Researcher: An exposed tryptophan sits on a helix in the middle of this site, with charged residues on either side. The target is an XRE family transcriptional regulator from unclassified Caudoviricetes, possibly just one domain of it.

Target: MTKKHNIKIELEEMMWKRRIKSVNQLSKMTGLARTTITRILKGEAEQISFETLEKLCDVLQCDVADLIVRRKDEVS

Starting antibody Fv: VH: EVQLLESGGGLVQPGGSLRLSCAASGFTIDRYIMSWVRQAPGKGLEWVSAISGYRGETYYADSVKGRFTISRDNSKNTLYLQMNSLRAEDTAVYYCAKVTLEPIYWGQGTLVTVSS VL: DIQMTQSPSSLSASVGDRVTITCRASQSIDTFLNWYQQKPGKAPKLLIYAASSLQSGVPSRFSGSGSGTDFTLTISSLQPEDFATYYCQQNYDPYSITFGQGTKVEIK

Co-folded model of the target and the binder:
Amino acid sequence: MTKKHNIKIELEEMMWKRRIKSVNQLSKMTGLARTTITRILKGEAEQISFETLEKLCDVLQCDVADLIVRRKDEVS
Amino acid sequence: EVQLLESGGGLVQPGGSLRLSCAASGFTIDRYIMSWVRQAPGKGLEWVSAISGYRGETYYADSVKGRFTISRDNSKNTLYLQMNSLRAEDTAVYYCAKVTLEPIYWGQGTLVTVSS
Amino acid sequence: DIQMTQSPSSLSASVGDRVTITCRASQSIDTFLNWYQQKPGKAPKLLIYAASSLQSGVPSRFSGSGSGTDFTLTISSLQPEDFATYYCQQNYDPYSITFGQGTKVEIK
């Protein structure tokens, strides 16, 4: 995909910070489907519901700003 | 299929510079922590440098701080290691690694030889 | 950085022997510990992740145990293809993935 989006969801590093070791573990803790979590981890999710954000933030004990990241454009 | 292809190794004199590249395919490089790991001939594995996922924060082993710079070009899906002020002890095979909670994926390595 | 200390540095064993390699971390790393096998001229190959989980395609004679600071890789019945160097590696700090110095296993 050549279209650039600089707003991203940083899930795996947040899981690491909370010592959540697997997609299965996060799925059980949040009640989210494993496929939903996997799509976010693979960077394939382009939308996320407020409900999903709230579940992730509650389990990861973080704010939305910890999950949603504006990445820097490294080309310029 | 995940592939990591290192290149740019070669022979260089002490004090010289070299830029390593790691072309990634099968995944988007800035989704994951990427690392450089090296192995001197007949020696063990040594972590060198890392760059975080989307945030792009950089990390260095004490042995290379101030001399090496990790970077990436997301449009080319390529990781780099700029190596300056090279020393004989920097002689090693350099591996590019994709770091995940699951198995780490490794490249094939590229040899850097620092010799007068 | 988290220091990883392996023991022994090398060992010789016969086919069929039980081989045990230990790894100690300088601080608690929970179960964030991987084991790799490396043969000359090849990149490291993952055997065990999360201290005790067997990687797909790895023979069941390989097993890992431990948590916190002390970890063990066991080969229950050494085979000729198991001669290699083995490394432990922590990913408790994913930004500084450090390795043990390695254990060379030689077959008599």

H: and L: mark the heavy and light chains, each numbered sequentially, and target residues have no prefix. How does the Fv sit?

Modeller: All structures and binding outcomes here are computed, and none is measured. The tryptophan, W16, is surrounded by H:I33, H:V99, H:L101, L:F32, L:N91 and L:P94. CDR-H2 lies against K8, I9, E10 and V69, while the light chain reaches R19 and K21. Each variant is compared with the template, the best design so far.

Researcher: Is H:Y54D/L:F32D an upgrade or a downgrade?

Modeller: A large predicted downgrade, with no reliable pose. H:Y54 in CDR-H2 covers K8, I9, E10 and V69, and L:F32 in CDR-L1 covers W16, R19 and K21. Small, charged aspartates probably cannot replace those broad surfaces.

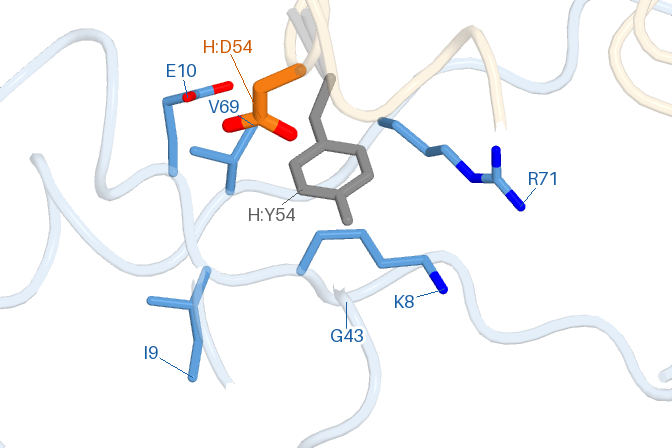
H:Y54D overlaid on the template's pose near K8, I9, E10 and V69, with the old side chain gray, the new one orange and target residues blue. The close-ups each come from a single predicted structure, whose polar contacts are dashed; a bond that most other predictions lack is treated as absent in the text.

Researcher: Does binding get worse or better with H:Y32H/H:Y54L/L:T31D/L:F32W?

Modeller: Better, the prediction says, and this becomes the template. In CDR-H1, H:H32 hydrogen-bonds to E12, which the tyrosine only grazed. H:L54 keeps the old contacts and adds R71. L:D31 turns a hydrogen bond with K21 into a salt bridge, though L:D30 loses its own, and L:W32 covers the same residues with a larger ring. No single substitution can take the credit.

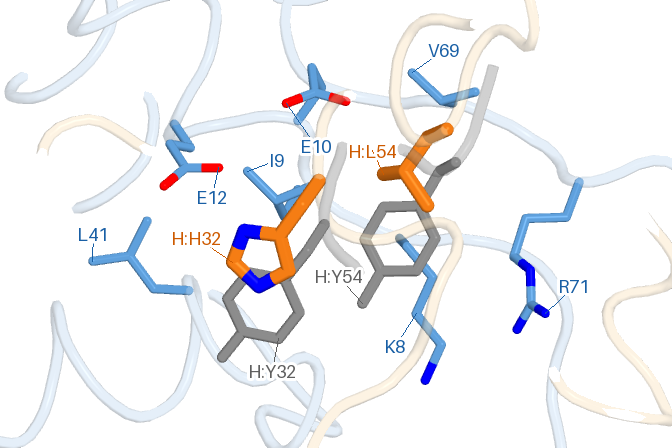
H:Y54L and H:Y32H with K8, I9, E10, E12, V69 and R71.

Researcher: H:S52T/L:Y95P: good idea or bad?

Modeller: Bad; predicted binding drops sharply. H:52 in CDR-H2 only brushes E13 either way. L:Y95 in CDR-L3 both rests against E13 and hydrogen-bonds to it, whereas proline makes no lasting contact and may also distort the loop.

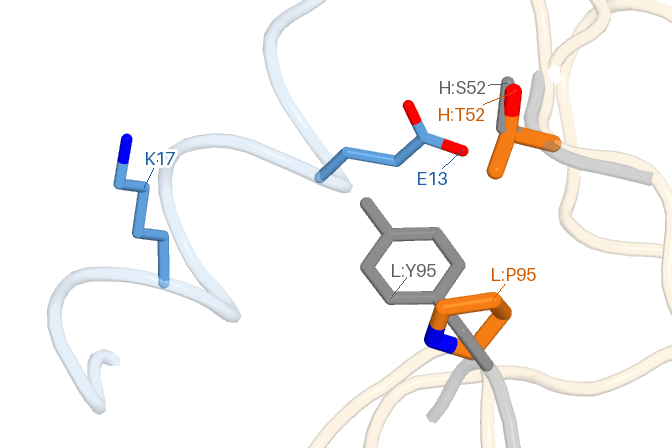
L:Y95P and H:S52T with E13 and K17.

Researcher: How would H:L101I/L:D31S change engagement with the target?

Modeller: It greatly weakens modelled engagement. Isoleucine in CDR-H3 keeps the contacts with E12, M15 and W16 and adds K21, but serine reduces the K21 salt bridge to a hydrogen bond. H:L54 also loses its backbone bond to E10. The lost charge or the new branching could be responsible.

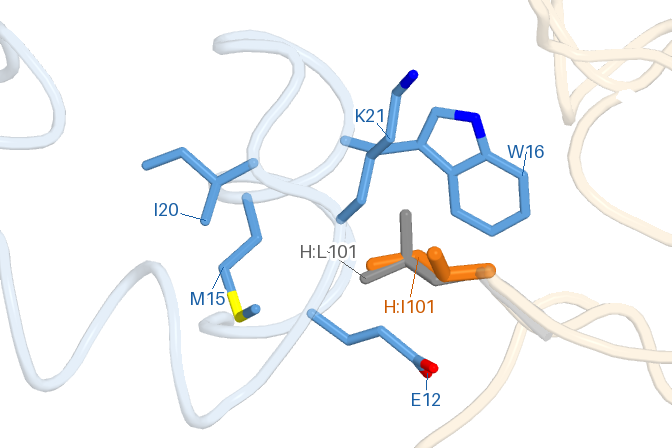
H:L101I with E12, M15, W16 and K21.

Researcher: Should H:L101V/L:N91D be considered a downgrade?

Modeller: Yes, a steep one in the prediction, leaving no trustworthy pose. Both original residues touch W16, H:L101 from CDR-H3 and L:N91 from CDR-L3. Shortening one and charging the other plausibly spoils the tryptophan's surroundings.

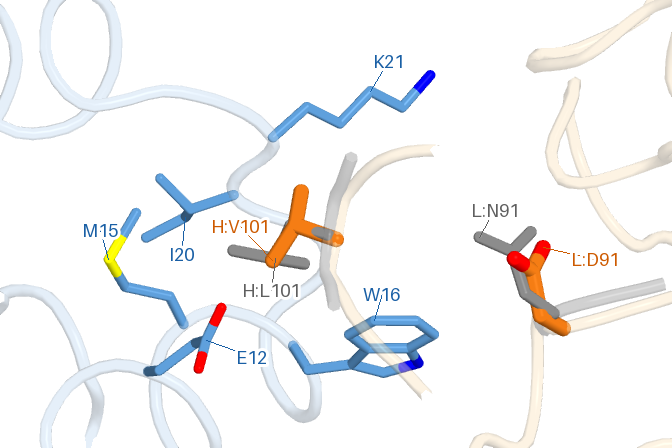
H:L101V and L:N91D with E12, M15, W16 and K21.

Researcher: Would L:P94I/L:Y95R make the binder better?

Modeller: Probably not; predicted binding is far worse and the pose uncertain. These CDR-L3 neighbours normally lie against W16 and E13. Arginine might seem a match for E13, but losing both the proline's rigidity and the aromatic ring may unsettle the loop.

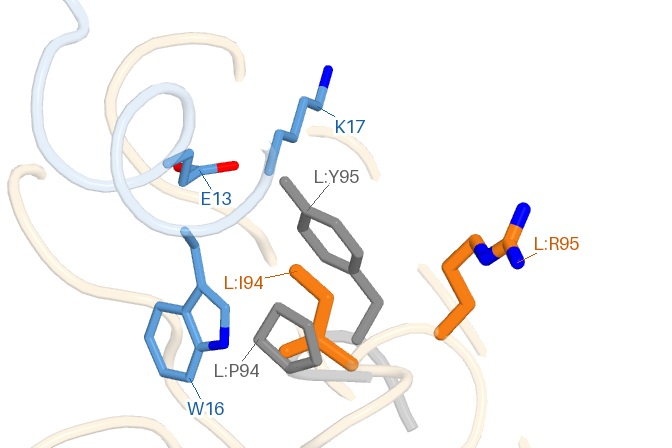
L:Y95R and L:P94I overlaid on the template's pose, with E13, W16 and K17.

Researcher: Which way does L:A50G/L:Y95N move binding?

Modeller: Far down, by prediction, again without a dependable pose. L:A50 in CDR-L2 hardly reaches K21, so I suspect the loss of the ring against E13 more, though glycine could also loosen its loop.

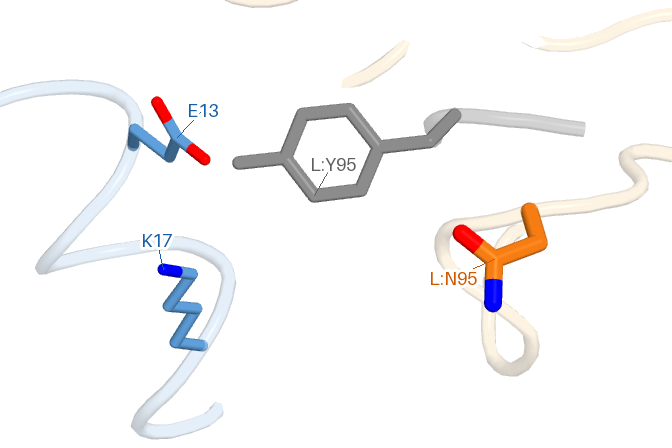
L:Y95N with E13 and K17.

Researcher: Worse or better with H:R31L/L:Y95F?

Modeller: Predicted to be better, so both go into the template. H:31 in CDR-H1 trades hydrogen bonds to the backbone of I9, I40 and L41 for packing against K8 and K42. Leucine may suit the lysines' hydrocarbon stems while avoiding charge repulsion. L:F95 still rests on E13 without the hydrogen bond, suggesting the ring matters more than the hydroxyl.

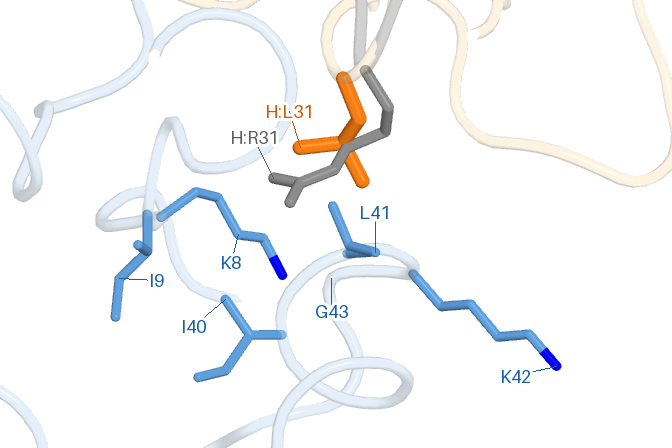
H:R31L with K8, I9, I40, L41 and K42.

Researcher: Is H:L54A/L:S96R a good idea?

Modeller: No; computed affinity falls. Alanine keeps K8, V69 and the backbone bond to E10, and gains one to R71, but stops packing against I9, E10 and R71. L:96 in CDR-L3 has no stable contact either way, so reduced coverage is the likelier cause.

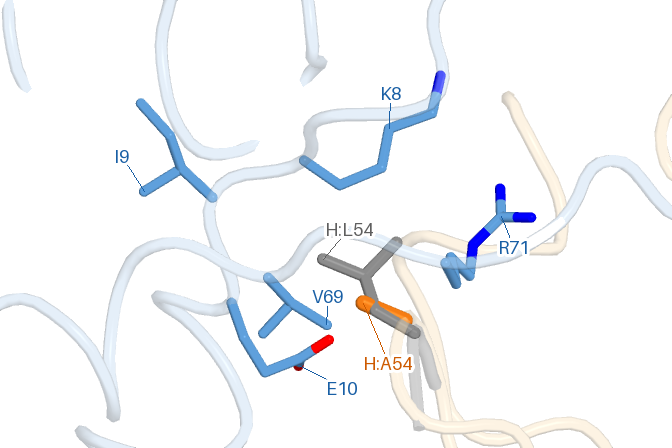
H:L54A with K8, I9, E10, V69 and R71.

Researcher: What does H:P103G/L:D30I do to engagement?

Modeller: It strengthens predicted engagement and becomes the template. Neither position, in CDR-H3 and CDR-L1 respectively, holds a steady contact before or after, so the contacts do not explain the gain.

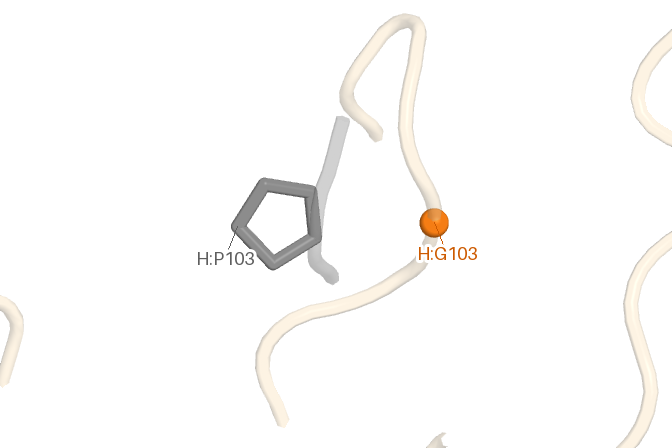
H:P103G, with no target residue near enough to draw.

Researcher: Does H:V99A/L:Y92W count as a downgrade?

Modeller: No, essentially a lateral move in the prediction, and the template stays. Tryptophan in CDR-L3 preserves the tyrosine's packing and backbone bond with R19. Alanine in CDR-H3 largely withdraws from W16, as does the packing of L:N91, so some loosening there appears tolerable.

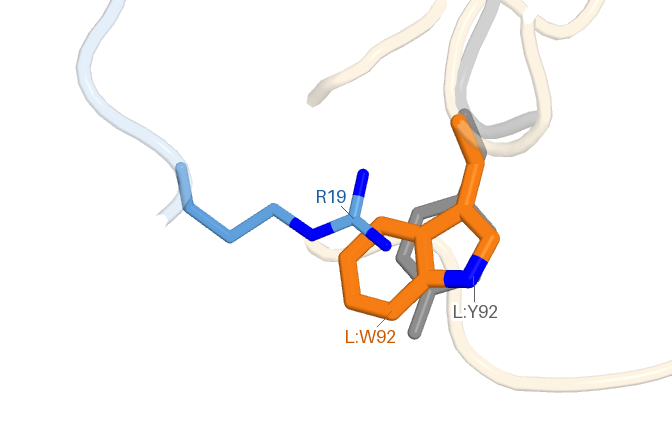
L:Y92W with R19.

Researcher: Would H:L31T/L:Y92D improve the binder?

Modeller: Probably not; it looks much worse in the model. Threonine loses K8 and only skims K42. L:D92 forms a salt bridge with R19, but gives up the packing and backbone bond. The new charge pair apparently cannot offset those combined losses.

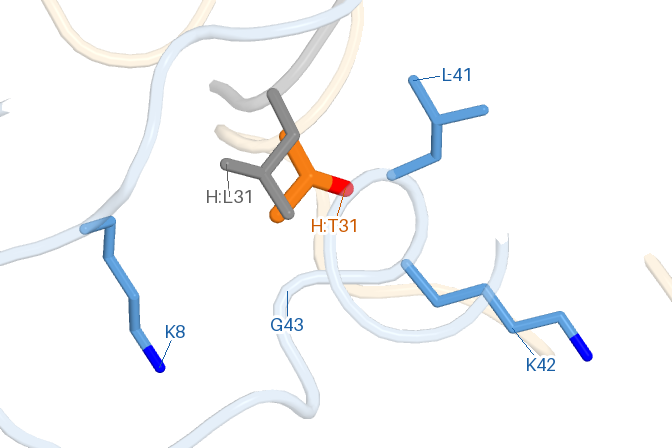
H:L31T with K8, L41, K42 and G43.

Researcher: Is H:L54R/L:N91M an upgrade or a downgrade?

Modeller: Neither; a predicted sideways move that leaves the template in place. Arginine's long stem still covers K8, E10 and V69, and it hydrogen-bonds to the I9 backbone, but brings positive charge near R71. Methionine keeps both the packing and the backbone bond with W16.

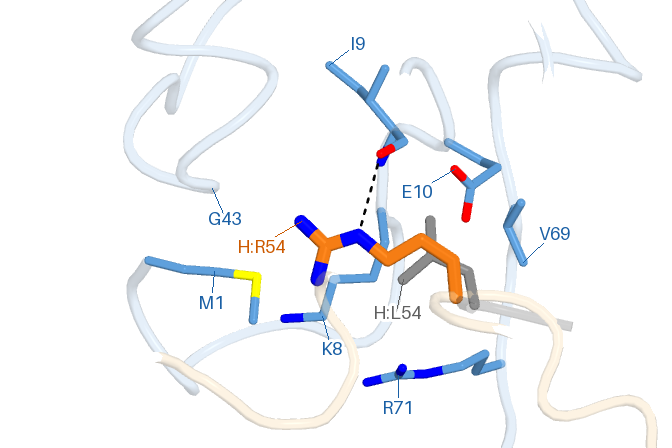
H:L54R with K8, I9, E10, V69 and R71.

Researcher: Does H:L31R/H:L54S make binding worse or better?

Modeller: Much worse, most likely, going by the prediction. H:R31 touches K42 and G43 but puts its charge close to K8. Serine hydrogen-bonds to E10 and R71 yet loses all the leucine's packing, which those bonds seem unable to replace.

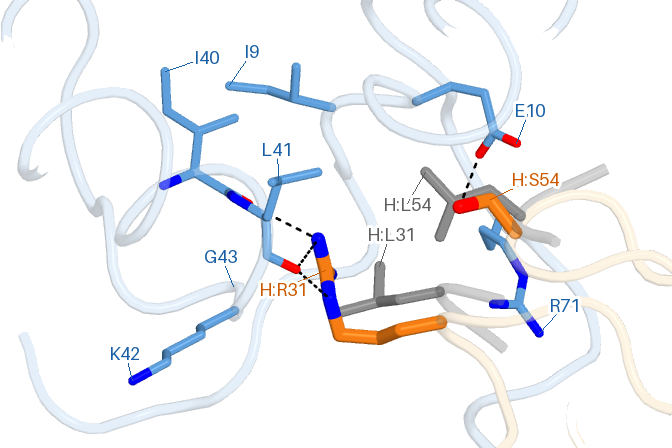
H:L54S and H:L31R with I9, E10, K42, G43 and R71.

Researcher: H:L31P/H:S52N/H:L54M/H:L101G: good or bad for binding?

Modeller: Bad; expected affinity plunges, and no pose is convincing. All three heavy-chain loops change. Glycine removes a side chain that now lies against W16 and K21, and proline may bend CDR-H1, but the four effects cannot be separated.

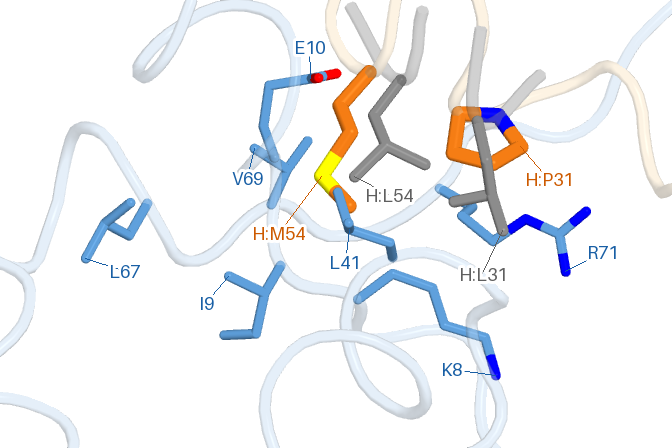
H:L54M and H:L31P overlaid on the template's pose, with K8, I9, E10, V69 and R71.

Researcher: How would H:L31R/L:I30D/L:W32F/L:F95Y affect engagement?

Modeller: It weakens predicted engagement greatly. All four restore starting residues. L:Y95 regains its hydrogen bond to E13, L:F32 keeps the same partners, and L:D30 just brushes R19. H:R31 bonds to the I40 backbone but abandons K8 and K42, while H:L54 slips off I9. Once more, added hydrogen bonds seem not to repay lost packing.

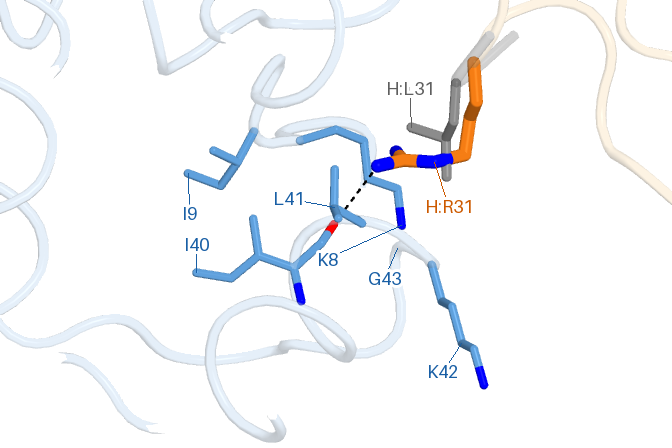
H:L31R with K8, I9, I40, K42 and G43.

Researcher: Is L:N91D/L:P94Q a step down from the template?

Modeller: Yes, a predicted downgrade. Both CDR-L3 positions keep their W16 contacts, but L:F95 comes off E13 and H:L31 off K8. A charge beside the tryptophan or a more flexible loop may shift the fit.

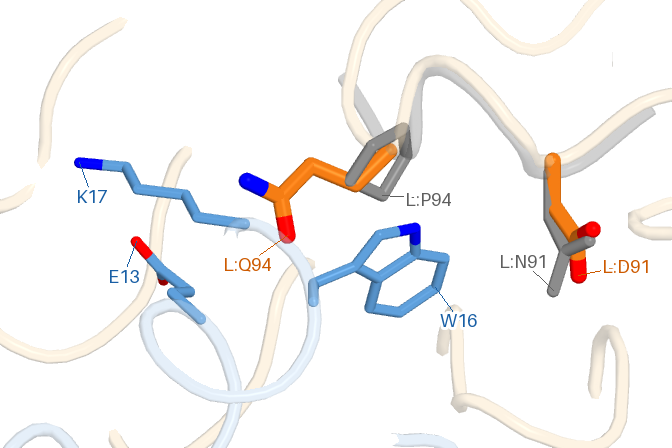
L:N91D and L:P94Q with E13, W16 and K17.

Researcher: Would H:D30F/H:V99D/H:L101V/L:F95L make a better binder?

Modeller: Probably not; it is predicted to be far worse. H:F30 in CDR-H1 swaps the R71 salt bridge for packing on K8 and R71. H:V101 keeps W16 and K21, but H:D99 scarcely reaches W16, L:L95 loses E13, and H:L54 loses its backbone bond to E10. Several supports go at once.

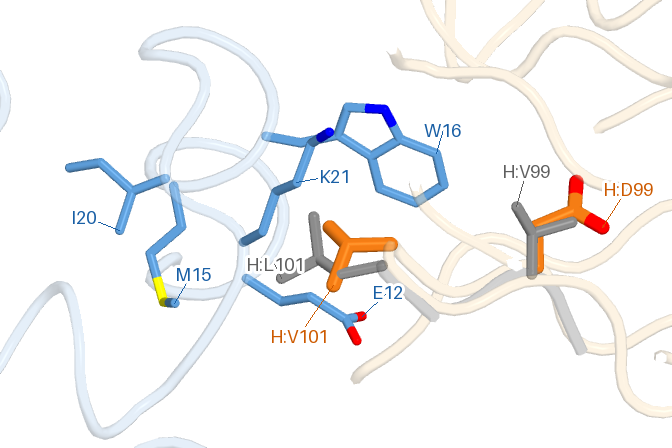
H:L101V and H:V99D with E12, M15, W16 and K21.

Researcher: Which design is best overall?

Modeller: The one carrying H:R31L/H:Y32H/H:Y54L/H:P103G/L:D30I/L:T31D/L:F32W/L:Y95F. Its interface is confidently modelled, and it is predicted to bind far better than the starting Fv.

Final sequence: VH: EVQLLESGGGLVQPGGSLRLSCAASGFTIDLHIMSWVRQAPGKGLEWVSAISGLRGETYYADSVKGRFTISRDNSKNTLYLQMNSLRAEDTAVYYCAKVTLEGIYWGQGTLVTVSS VL: DIQMTQSPSSLSASVGDRVTITCRASQSIIDWLNWYQQKPGKAPKLLIYAASSLQSGVPSRFSGSGSGTDFTLTISSLQPEDFATYYCQQNYDPFSITFGQGTKVEIK

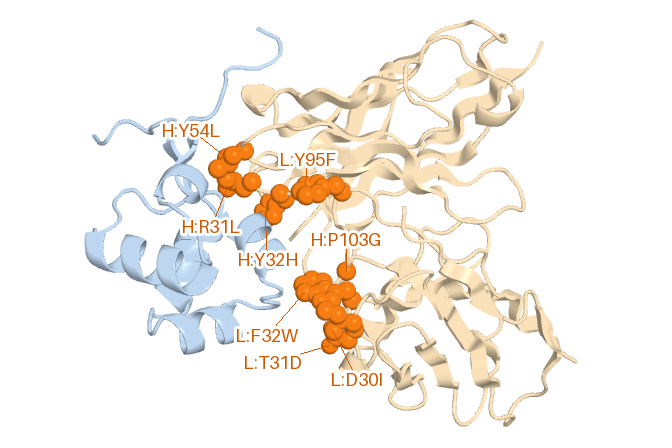
The whole final complex, with the target pale blue, the binder pale orange and side chains that differ from the start as orange spheres.

Researcher: What does this target want from a binder?

Modeller: The predictions favor enclosing W16 with uncharged side chains: an aromatic at L:32, leucine at H:101 and proline at L:94, with some latitude at H:99 and L:91. They favor aromatic rings at L:95 against E13 and at L:92 against R19. Leucine suits H:31, across K8 and K42, and H:54 needs enough length to cover the K8 to E10 stretch and V69. Polar partners complete the favored design, with H:H32 at E12, L:D31 at K21, H:D30 at R71 and framework H:R72 at E74.

The predictions disfavor aspartate beside W16, returning arginine to H:31, and trading broad packing for short polar side chains, even when those add a hydrogen bond or salt bridge. Because every variant combines substitutions, each preference at a single position remains an inference.